# Designing an antibody Fv against galectin-3

The target is the galectin domain of human galectin-3, a protein that binds β-galactoside sugars.

Target sequence: YNLPLPGGVVPRMLITILGTVKPNANRIALDFQRGNDVAFHFNPRFNENNRRVIVCNTKLDNNWGREERQSVFPFESGKPFKIQVLVEPDHFKVAVNDAHLLQYNHRVKKLNEISKLGISGDIDLTSASYT

Starting Fv: VH: QVQLQQSGPRLVRPSQTLSLTCAISGDSVSRTSYDWSWIRQSPSRGLEWLGRTYRSDNWKNDYAVSVKSRITVNPDTSRNQFTLQLNSVTPEDTALYYCARDSYYGEDVEFAYWGQGTLVTVSS VL: QSALTQPASVSGSPGQSITISCTGTSSVFFYGNYVSWYQQHPDKAPKVLLYDVSKRPSGVSSRFSGSKSGNTASLTISGLQAEDQADYHCSSLDRSNRYVFGGGTKLTVL

Co-folded model of the target and the binder:
């Protein structure tokens, strides 16, 4: 699923994603994109060497940069979820089910060029919107 | 090794168009990670960013408000260069002009690479 | 004049520390961490000393440090040396992603 973000993202913009994790889920991905570049990849992995981890990264010129990892894992197979991504001047701020999860400092500084959100993985998507 | 080599005339008459070229070696003007800017310097205004060209899905430009009505910055992918055109110049456009590569991501340094500079005089 | 205000000149003696200020508005400092500092010797292009407020590129001495509080960014040079005599410029990125430079500061080492 792709959500257009006309004019890109801007500080104070709040993206809200509602859905349900499929049974026996393997992965979820959010991809905030600037053309072919991925400004912010948010990737819950349900089984990476028998561990659950959230991996965040940026892809520039088809090359992934340094991973940032979060061991706090609020997603459960078969359960509903809410992801909120708040854009702040210096970072994305992510909350899941109304609890703060992580911040991701902007590596792609042209926020107005981050104009598409890809949503993929083992979920049933209910809604994706922004304010 | 990234290098920026400038060329263009050093004397331009009032009301004419100032045109400069910045040739790039060791990198591609088409890389989406970088912007290609023109910056000028004068005693009265100091350093002044003029504008840039860059590619994401399409080629785009951003220009300083002070020159937006007179400026064009264009890429030339076949020659791996970019140009400055500043129309309707006056003696107040006399300055040392630089081209520079800008990084838009936080793992790299803004304006780490500059051309050698071109002193352009606008005079009769 | 420039939307980023720097003192026109500062001076110090070898071994001292000096601080150069760069003051703007919240609109010019729209992004909290997009502040850079450049050193420029006579007849040379500016060289980046600091980016993202306080980060040093490879090869830049730890004598150069940066900070920002509110709408004022600061460059501090500790252990002042004769070769630090140069012009110093700050820059920021505004809400429209346009660069704004300060007016520059001439540092004299006495």
């Amino acid at each position: 699923y792709n959500l257009p973000l006309p004019g890109g993202v801007v500080p104070r913009m709040l993206i809200t994603i509602l859905g349900t994790v499929k049974p026996n889920a393997n992965r979820i991905a959010l991809d905030f994109q600037r053309g072919n570049d991925v400004a912010f990849h948010f990737n819950p992995r349900f089984n990476e060497n028998n561990r659950r981890v959230i991996v965040c990264n940026t892809k520039l010129d088809n090359n992934w940069g340094r991973e940032e990892r979060q061991s706090v894992f609020p997603f459960e197979s078969g359960k509903p979820f809410k992801i909120q991504v708040l854009v702040e001047p210096d970072h994305f701020k992510v909350a899941v089910n109304d609890a703060h999860l992580l911040q991701y400092n902007h590596r792609v500084k042209k926020l107005n060029e981050i104009s598409k959100l890809g949503i993929s993985g083992d979920i049933d998507l209910t809604s994706a919107s922004y304010t | 090794q990234v290098q920026l080599q400038q060329s263009g005339p050093r004397l331009v008459r009032p009301s004419q168009t100032l045109s400069l070229t910045c040739a790039i070696s060791g990198d591609s003007v088409s890389r989406t990670s970088y912007d290609w800017s023109w910056i000028r310097q004068s005693p009265s205004r100091g350093l002044e960013w003029l504008g840039r060209t860059y590619r994401s899905d399409n080629w785009k430009n951003d220009y300083a408000v002070s020159v937006k009505s007179r400026i064009t910055v264009n890429p030339d992918t076949s020659r791996n260069q970019f140009t400055l055109q500043l129309n309707s110049v006056t003696p107040e456009d006399t300055a040392l002009y630089y081209c520079a590569r800008d990084s838009y991501y936080g793992e790299d340094v803004e304006f780490a690479y500059w051309g050698q500079g071109t002193l352009v005089t606008v005079s009769s | 004049q420039s939307a980023l205000t720097q003192p026109a000149s500062v001076s110090g003696s070898p071994g001292q520390s000096i601080t150069i200020s760069c003051t703007g508005t919240s609109s010019v400092f729209f992004y909290g961490n997009y502040v850079s500092w450049y050193q420029q010797h006579p007849d040379k292009a500016p060289k980046v000393l600091l980016y993202d407020v306080s980060k040093r590129p490879s090869g830049v001495s730890s004598r150069f440090s940066g900070s920002k509080s509110g709408n004022t960014a600061s460059l501090t040079i500790s252990g002042l040396q004769a070769e630090d005599q140069a012009d110093y410029h700050c820059s920021s990125l505004d809400r429209s992603n346009r660069y704004v430079f300060g007016g520059g500061t001439k540092l004299t080492v006495l």

The site centres on a basic stretch of the target containing Arg107, Lys109 and Lys110, with Arg34, Leu60, Asp61, Pro89, Asp90 and Glu113 around it. Binder residues are marked HC (heavy chain) or LC (light chain), and unmarked numbered residues are the target's. Numbering is sequential along each chain. All structures and binding changes here come from a prediction model and were not measured.

1. Suppose LC Tyr31 is swapped to Lys: would that upgrade binding? No, a large downgrade is predicted. The tyrosine rests against Pro89 and Leu111, and the variant cannot be placed reliably. A charged side chain probably suits this nonpolar patch poorly.

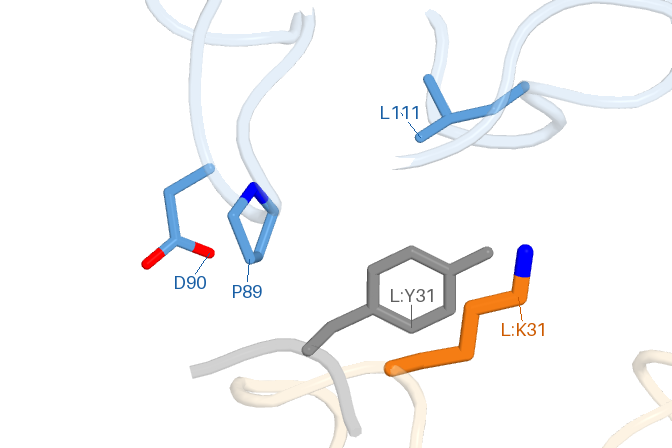
LC Tyr31 to Lys near Pro89 and Leu111, with the old side chain gray, the new one orange and target residues blue. The close-ups each come from a single predicted structure, whose polar contacts are dashed; the text counts only contacts that most of the models share.

2. Do HC Asn58 to Arg, HC Tyr104 to Gly and LC Phe30 to Gly undermine the starting design? Yes, predicted binding falls sharply, with no dependable pose. HC Asn58 has no steady contact, but the glycines remove rings that lie against Lys110 and Pro11, respectively, a plausible cost.

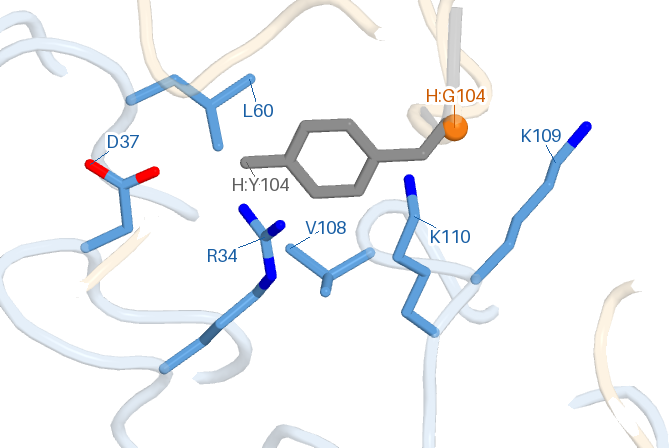
HC Tyr104 to Gly near Arg34, Lys109 and Lys110.

3. Would HC Tyr54 to Asp be expected to raise or lower binding? Lower it, by a lot. The tyrosine leans on Lys110 and hydrogen-bonds to Glu113. The new arrangement is uncertain, but a short acid may lose that packing and repel Glu113.

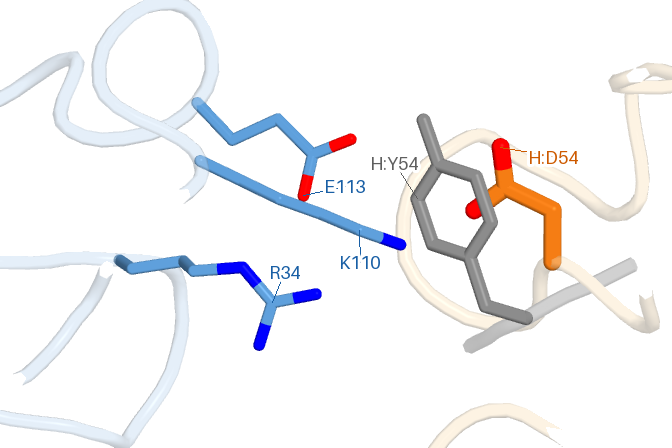
HC Tyr54 to Asp near Arg34, Lys110 and Glu113.

4. Does HC Glu107 to Trp favour or disfavour binding? It disfavours predicted binding. No trustworthy pose emerges, but neutral tryptophan cannot keep the glutamate's salt bridge to Arg107, which may explain the drop.

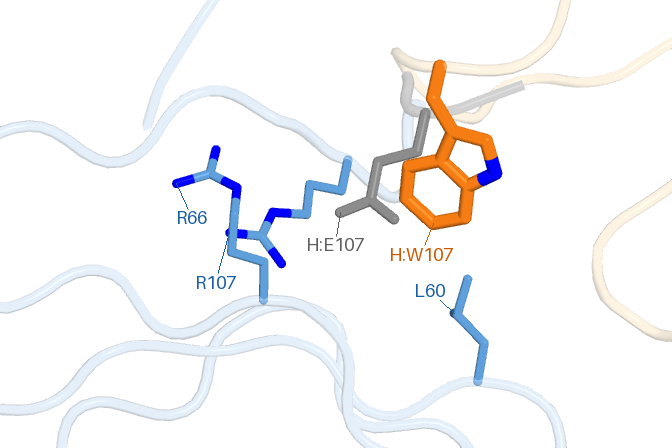
HC Glu107 to Trp near Leu60, Arg66 and Arg107.

5. Would HC Ser33 to Arg, HC Asp35 to Glu and LC Arg95 to Thr be an upgrade? No, the prediction is more of a wash, so the starting design stays. HC Glu35 bridges to Arg34 as well as Lys110 but lies near acidic Glu113. HC Arg33 loses a hydrogen bond to Asp61, LC Thr95 loses a faint touch on Val10, and salt bridges to Arg107 and Glu113 disappear elsewhere. Gains and losses seem to cancel.

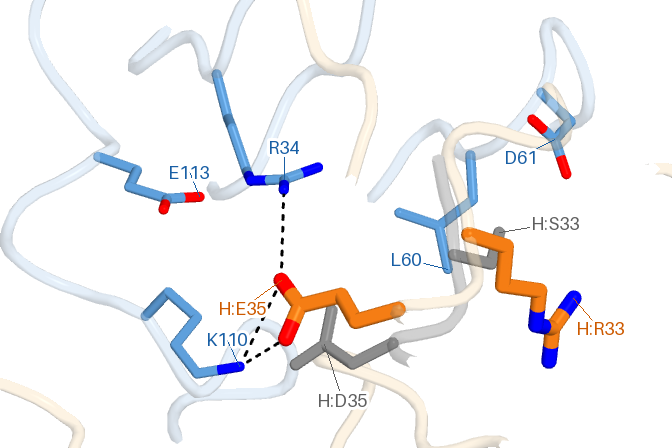
HC Asp35 to Glu and HC Ser33 to Arg near Arg34, Asp61 and Lys110.

6. Does HC Tyr104 to Asp undermine what the design already does well? No, it builds on it in the prediction and is carried forward. The ring simply lies against Lys110, whereas aspartate forms salt bridges with Arg34 and Lys110, plus a backbone hydrogen bond with Lys109. Matching these positive charges apparently outweighs a lost bridge from LC Asp52 to Lys109.

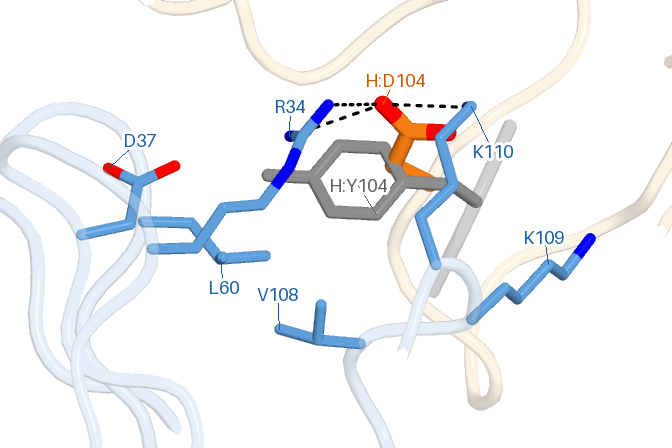
HC Tyr104 to Asp near Arg34, Lys109 and Lys110.

7. Relative to the best design so far, would HC Thr32 to Tyr, HC Glu107 to Val and LC Asn97 to Ile raise or lower predicted binding? Lower it steeply, leaving the pose unresolved. The swaps remove, respectively, a hydroxyl bonded to Asp61, an acid paired with Arg66 and Arg107, and an amide grazing Lys109 and Lys110. Their effects cannot be separated here.

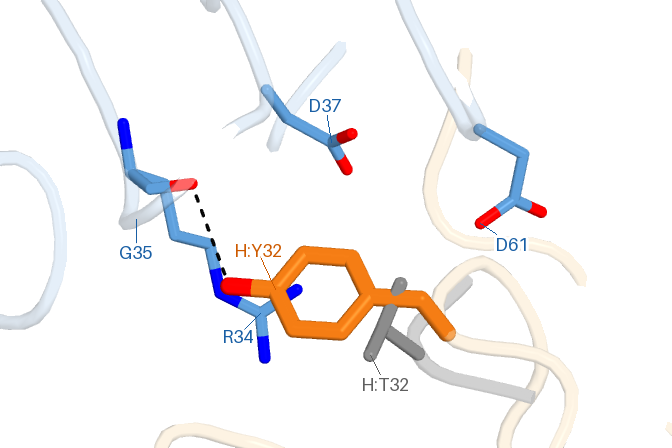
HC Thr32 to Tyr near Arg34, Asp37 and Asp61.

8. Does HC Tyr54 to Glu favour or disfavour binding? It disfavours it in the model. Glutamate gains salt bridges to Arg34 and Lys110, but replaces the hydrogen bond to Glu113 with a like-charge encounter. As with aspartate, repulsion and the missing ring probably cost more than an acid offers here.

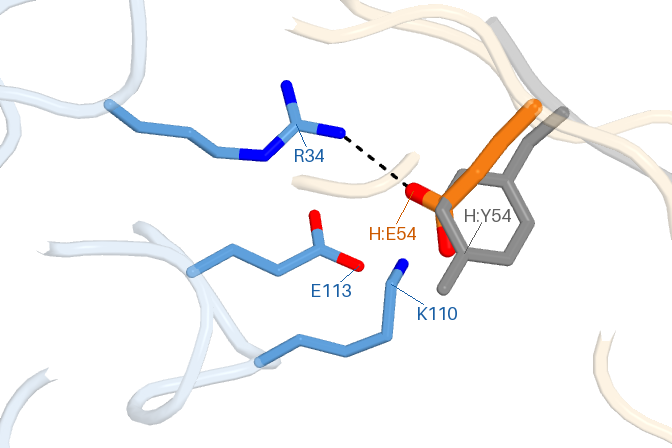
HC Tyr54 to Glu near Arg34, Lys110 and Glu113.

9. Suppose HC Ser56 to Glu, HC Ser103 to Gln and HC Glu110 to Tyr come together: is that an upgrade? No, it is a large predicted downgrade, with no reliable structure. Beforehand, HC Ser56 skims Arg34 and Glu113, HC Ser103 bonds to Lys109 through its backbone, and HC Glu110 forms a salt bridge with Lys109. Losing that bridge may contribute.

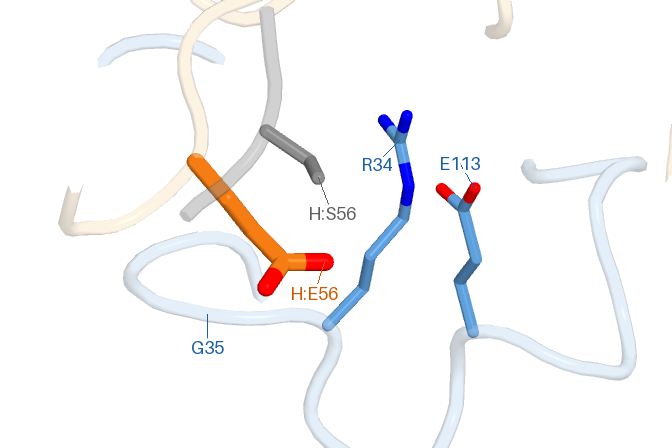
HC Ser56 to Glu near Arg34, Gly35 and Glu113.

10. Does LC Asn33 to Lys undermine the best design so far? No, predicted binding improves, and the swap is kept. Asparagine sits against Asp90, while lysine hydrogen-bonds to the backbone of His106, probably thanks to its longer reach. HC Ser56 also gains a hydrogen bond to Glu113.

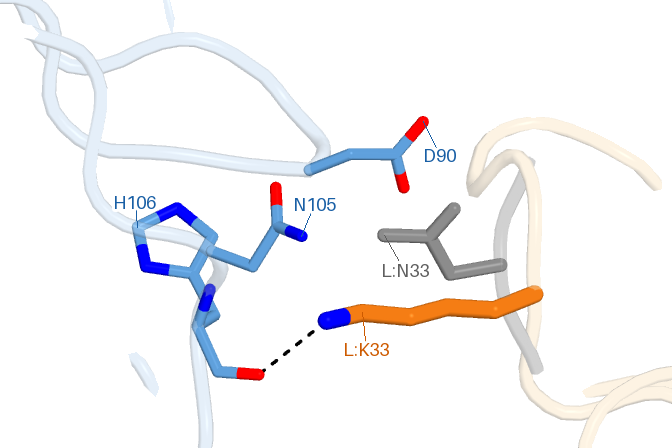
LC Asn33 to Lys near Asp90, Asn105 and His106.

11. Would HC Glu107 to Val be expected to raise or lower binding? Lower it, most likely. Valine still lies against Arg107 but forfeits the salt bridges to Arg66 and Arg107, suggesting that packing alone cannot replace charge here.

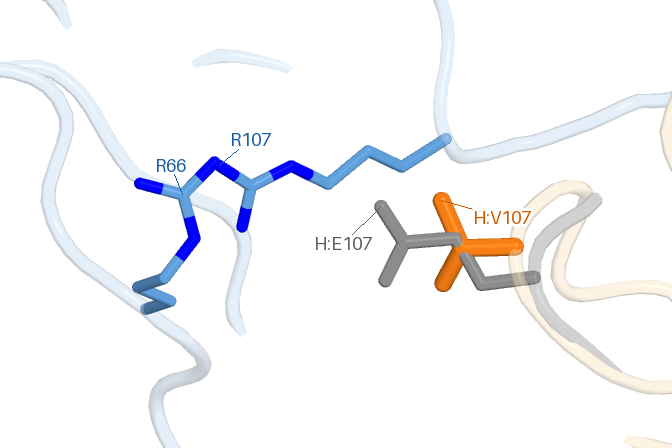
HC Glu107 to Val near Arg66 and Arg107.

12. Does HC Thr32 to Glu favour or disfavour binding? It disfavours computed binding. The backbone hydrogen bond to Arg34 survives, so the contacts offer no clear explanation. An acid may be unwelcome near Asp37 and Asp61.

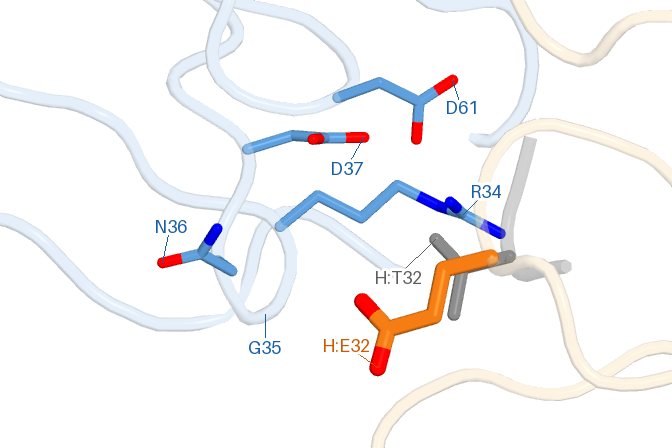
HC Thr32 to Glu near Arg34, Asp37 and Asp61.

13. Would HC Arg52 to Glu, HC Ser103 to Glu and HC Asp104 to Glu be an upgrade? Yes, a predicted upgrade, and all three are carried forward. HC Glu52 turns a like-charge encounter with Lys110 into a salt bridge, and HC Glu103 keeps the backbone bond to Lys109. HC Glu104 retains its bridge to Lys110 and loses the one to Arg34, but adds packing against Arg34 and Val108 and a hydrogen bond to the Lys109 backbone. Better charge matching and longer reach may both help.

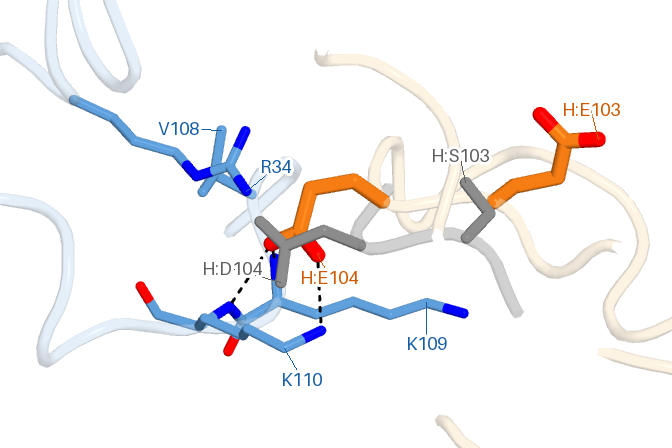
HC Asp104 to Glu and HC Ser103 to Glu near Val108, Lys109 and Lys110.

14. Do HC Arg31 to Lys, HC Glu104 to Asp and HC Glu110 to Tyr undermine the best design so far? Yes, severely, the model predicts. HC Lys31 keeps the contact with Asp61, but HC Tyr110 loses the bridge to Lys109. HC Asp104 gains salt bridges yet gives up Val108 and the hydrogen bonds to the target's backbone, so extra charge pairs apparently do not ensure a better fit.

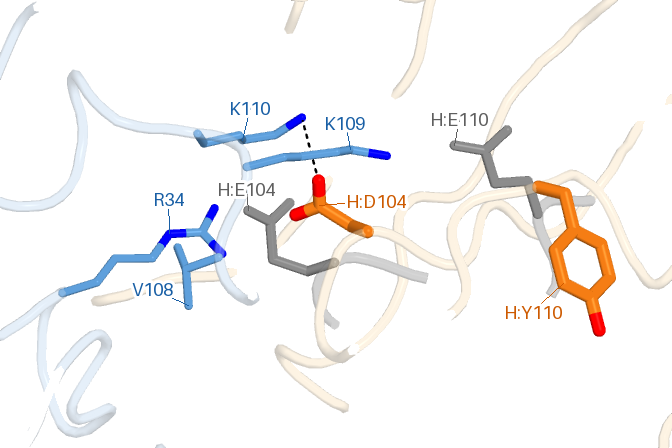
HC Glu104 to Asp and HC Glu110 to Tyr near Arg34, Lys109 and Lys110.

15. Would HC Thr32 to Ser, HC Asp57 to Ser and HC Glu104 to Asp raise or lower predicted binding? Lower it greatly. HC Ser32 keeps most of its hydrogen bonds, and HC Ser57 still only brushes Gly35. HC Asp104 regains the Arg34 bridge but loses Val108, the Lys110 bridge and the backbone pairing with Lys109. Contacts around Leu60 and Asp61 also thin out, so the damage may be shared.

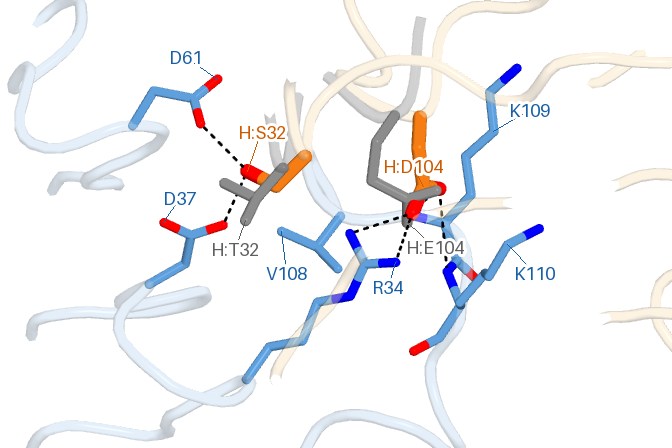
HC Glu104 to Asp and HC Thr32 to Ser near Arg34, Asp61 and Lys110.

16. Do HC Arg31 to Lys, HC Tyr54 to Glu and HC Asp57 to Tyr favour or disfavour binding? They strongly disfavour it in the prediction, and the new contacts are uncertain. Beforehand, HC Arg31 rests on Asp61, HC Tyr54 on Lys110 and Glu113, and HC Asp57 scarcely reaches Gly35. The earlier single swaps make losing HC Tyr54 a likely contributor.

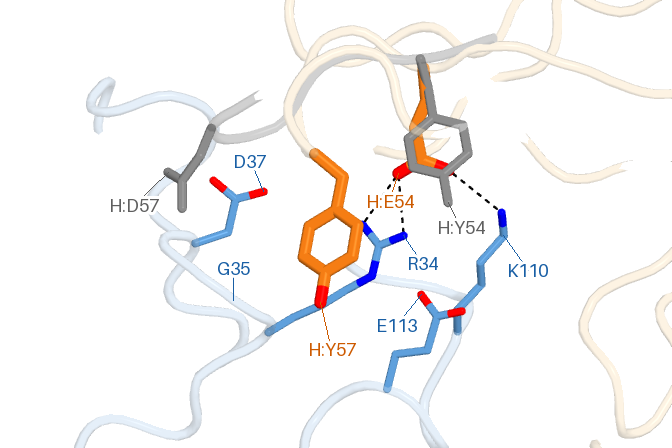
HC Tyr54 to Glu and HC Asp57 to Tyr near Gly35, Lys110 and Glu113, with the old binder laid onto the new pose.

17. Suppose HC Glu107 is swapped to Trp in the best design so far: is that an upgrade? No, a downgrade is predicted. Like valine, tryptophan keeps contact with Arg107 but loses the bridges to Arg66 and Arg107. Bulk seems a poor substitute for charge.

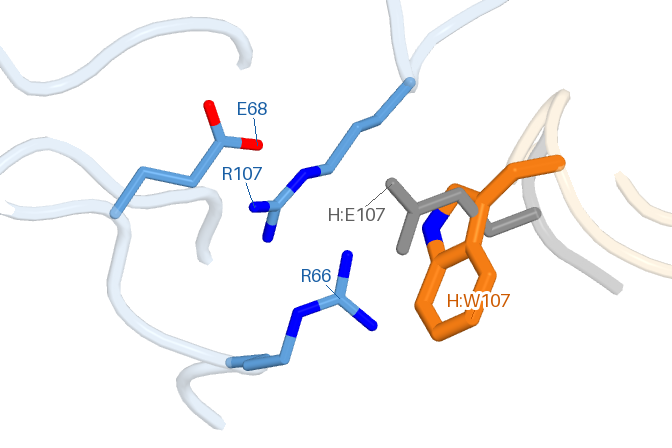
HC Glu107 to Trp near Arg66, Glu68 and Arg107.

18. Do HC Glu103 to Ser, HC Glu104 to Trp and HC Gly106 to Glu undermine binding? Yes, a large loss is predicted. HC Ser103 keeps its backbone bond, but HC Trp104 offers only packing in place of polar bonds to Lys109 and Lys110. HC Glu106 trades backbone pairing with Arg107 for a salt bridge and approaches acidic Glu68. Together they probably disturb the loop's fit.

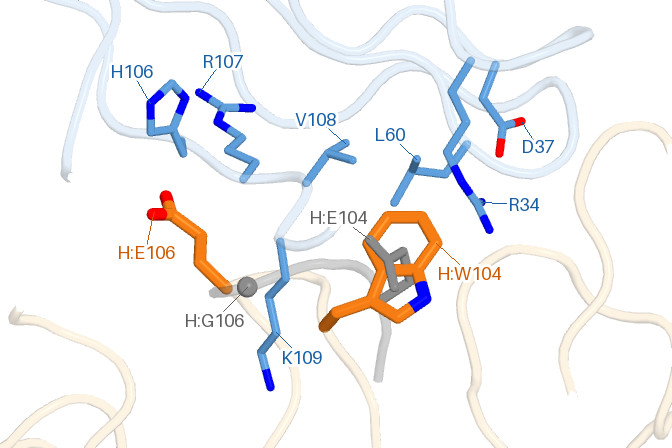
HC Glu104 to Trp and HC Gly106 to Glu near Leu60, Arg107 and Lys109.

19. Would HC Ser33 to Met, HC Glu104 to Tyr and HC Glu107 to Asp be expected to raise or lower binding? Lower it sharply, with no convincing pose. The swaps remove a hydroxyl bonded to Asp61, remove an acid paired with Lys110, and shorten the acid reaching Arg66 and Arg107. Any of these could contribute.

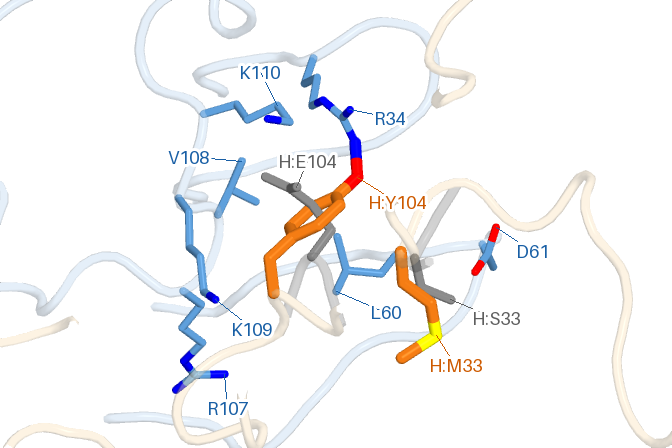
HC Glu104 to Tyr and HC Ser33 to Met near Asp61, Lys109 and Lys110.

The best design overall comes from trial 13 and carries HC Arg52 to Glu, HC Ser103 to Glu, HC Tyr104 to Glu and LC Asn33 to Lys. It is predicted to bind far better than the start, with moderate confidence in the modelled interface.

Final Fv: VH: QVQLQQSGPRLVRPSQTLSLTCAISGDSVSRTSYDWSWIRQSPSRGLEWLGETYRSDNWKNDYAVSVKSRITVNPDTSRNQFTLQLNSVTPEDTALYYCARDEEYGEDVEFAYWGQGTLVTVSS VL: QSALTQPASVSGSPGQSITISCTGTSSVFFYGKYVSWYQQHPDKAPKVLLYDVSKRPSGVSSRFSGSKSGNTASLTISGLQAEDQADYHCSSLDRSNRYVFGGGTKLTVL

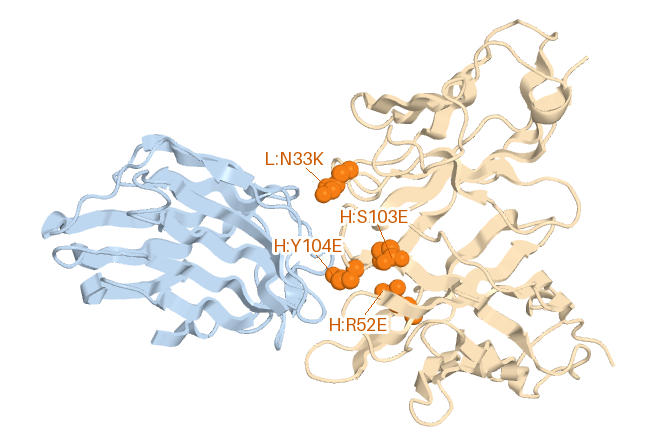
The whole final complex, with the target pale blue, the binder pale orange and side chains that differ from the start as orange spheres.

The predictions favour well-placed acids facing the target's basic stretch: HC Glu104, HC Glu52 and HC Asp35 at Lys110, HC Asp102 and HC Glu110 at Lys109, and HC Glu107 at Arg66 and Arg107. Single swaps support an acid at HC positions 104 and 107, though the preference for glutamate over aspartate rests on combined swaps. HC Glu104 and HC Gly106 also pair with the target's backbone.

Around this core, the favoured design keeps aromatic rings at HC Tyr54, against Lys110 and Glu113, and LC Tyr31, against Pro89. The small hydroxyl side chains of HC Thr32 and HC Ser33 meet Asp61, and the long LC Lys33 reaches the His106 backbone. The predictions argue against acids at HC positions 32 and 54, where the target has acids of its own, hydrophobic replacements for HC Glu107, and lysine in place of LC Tyr31.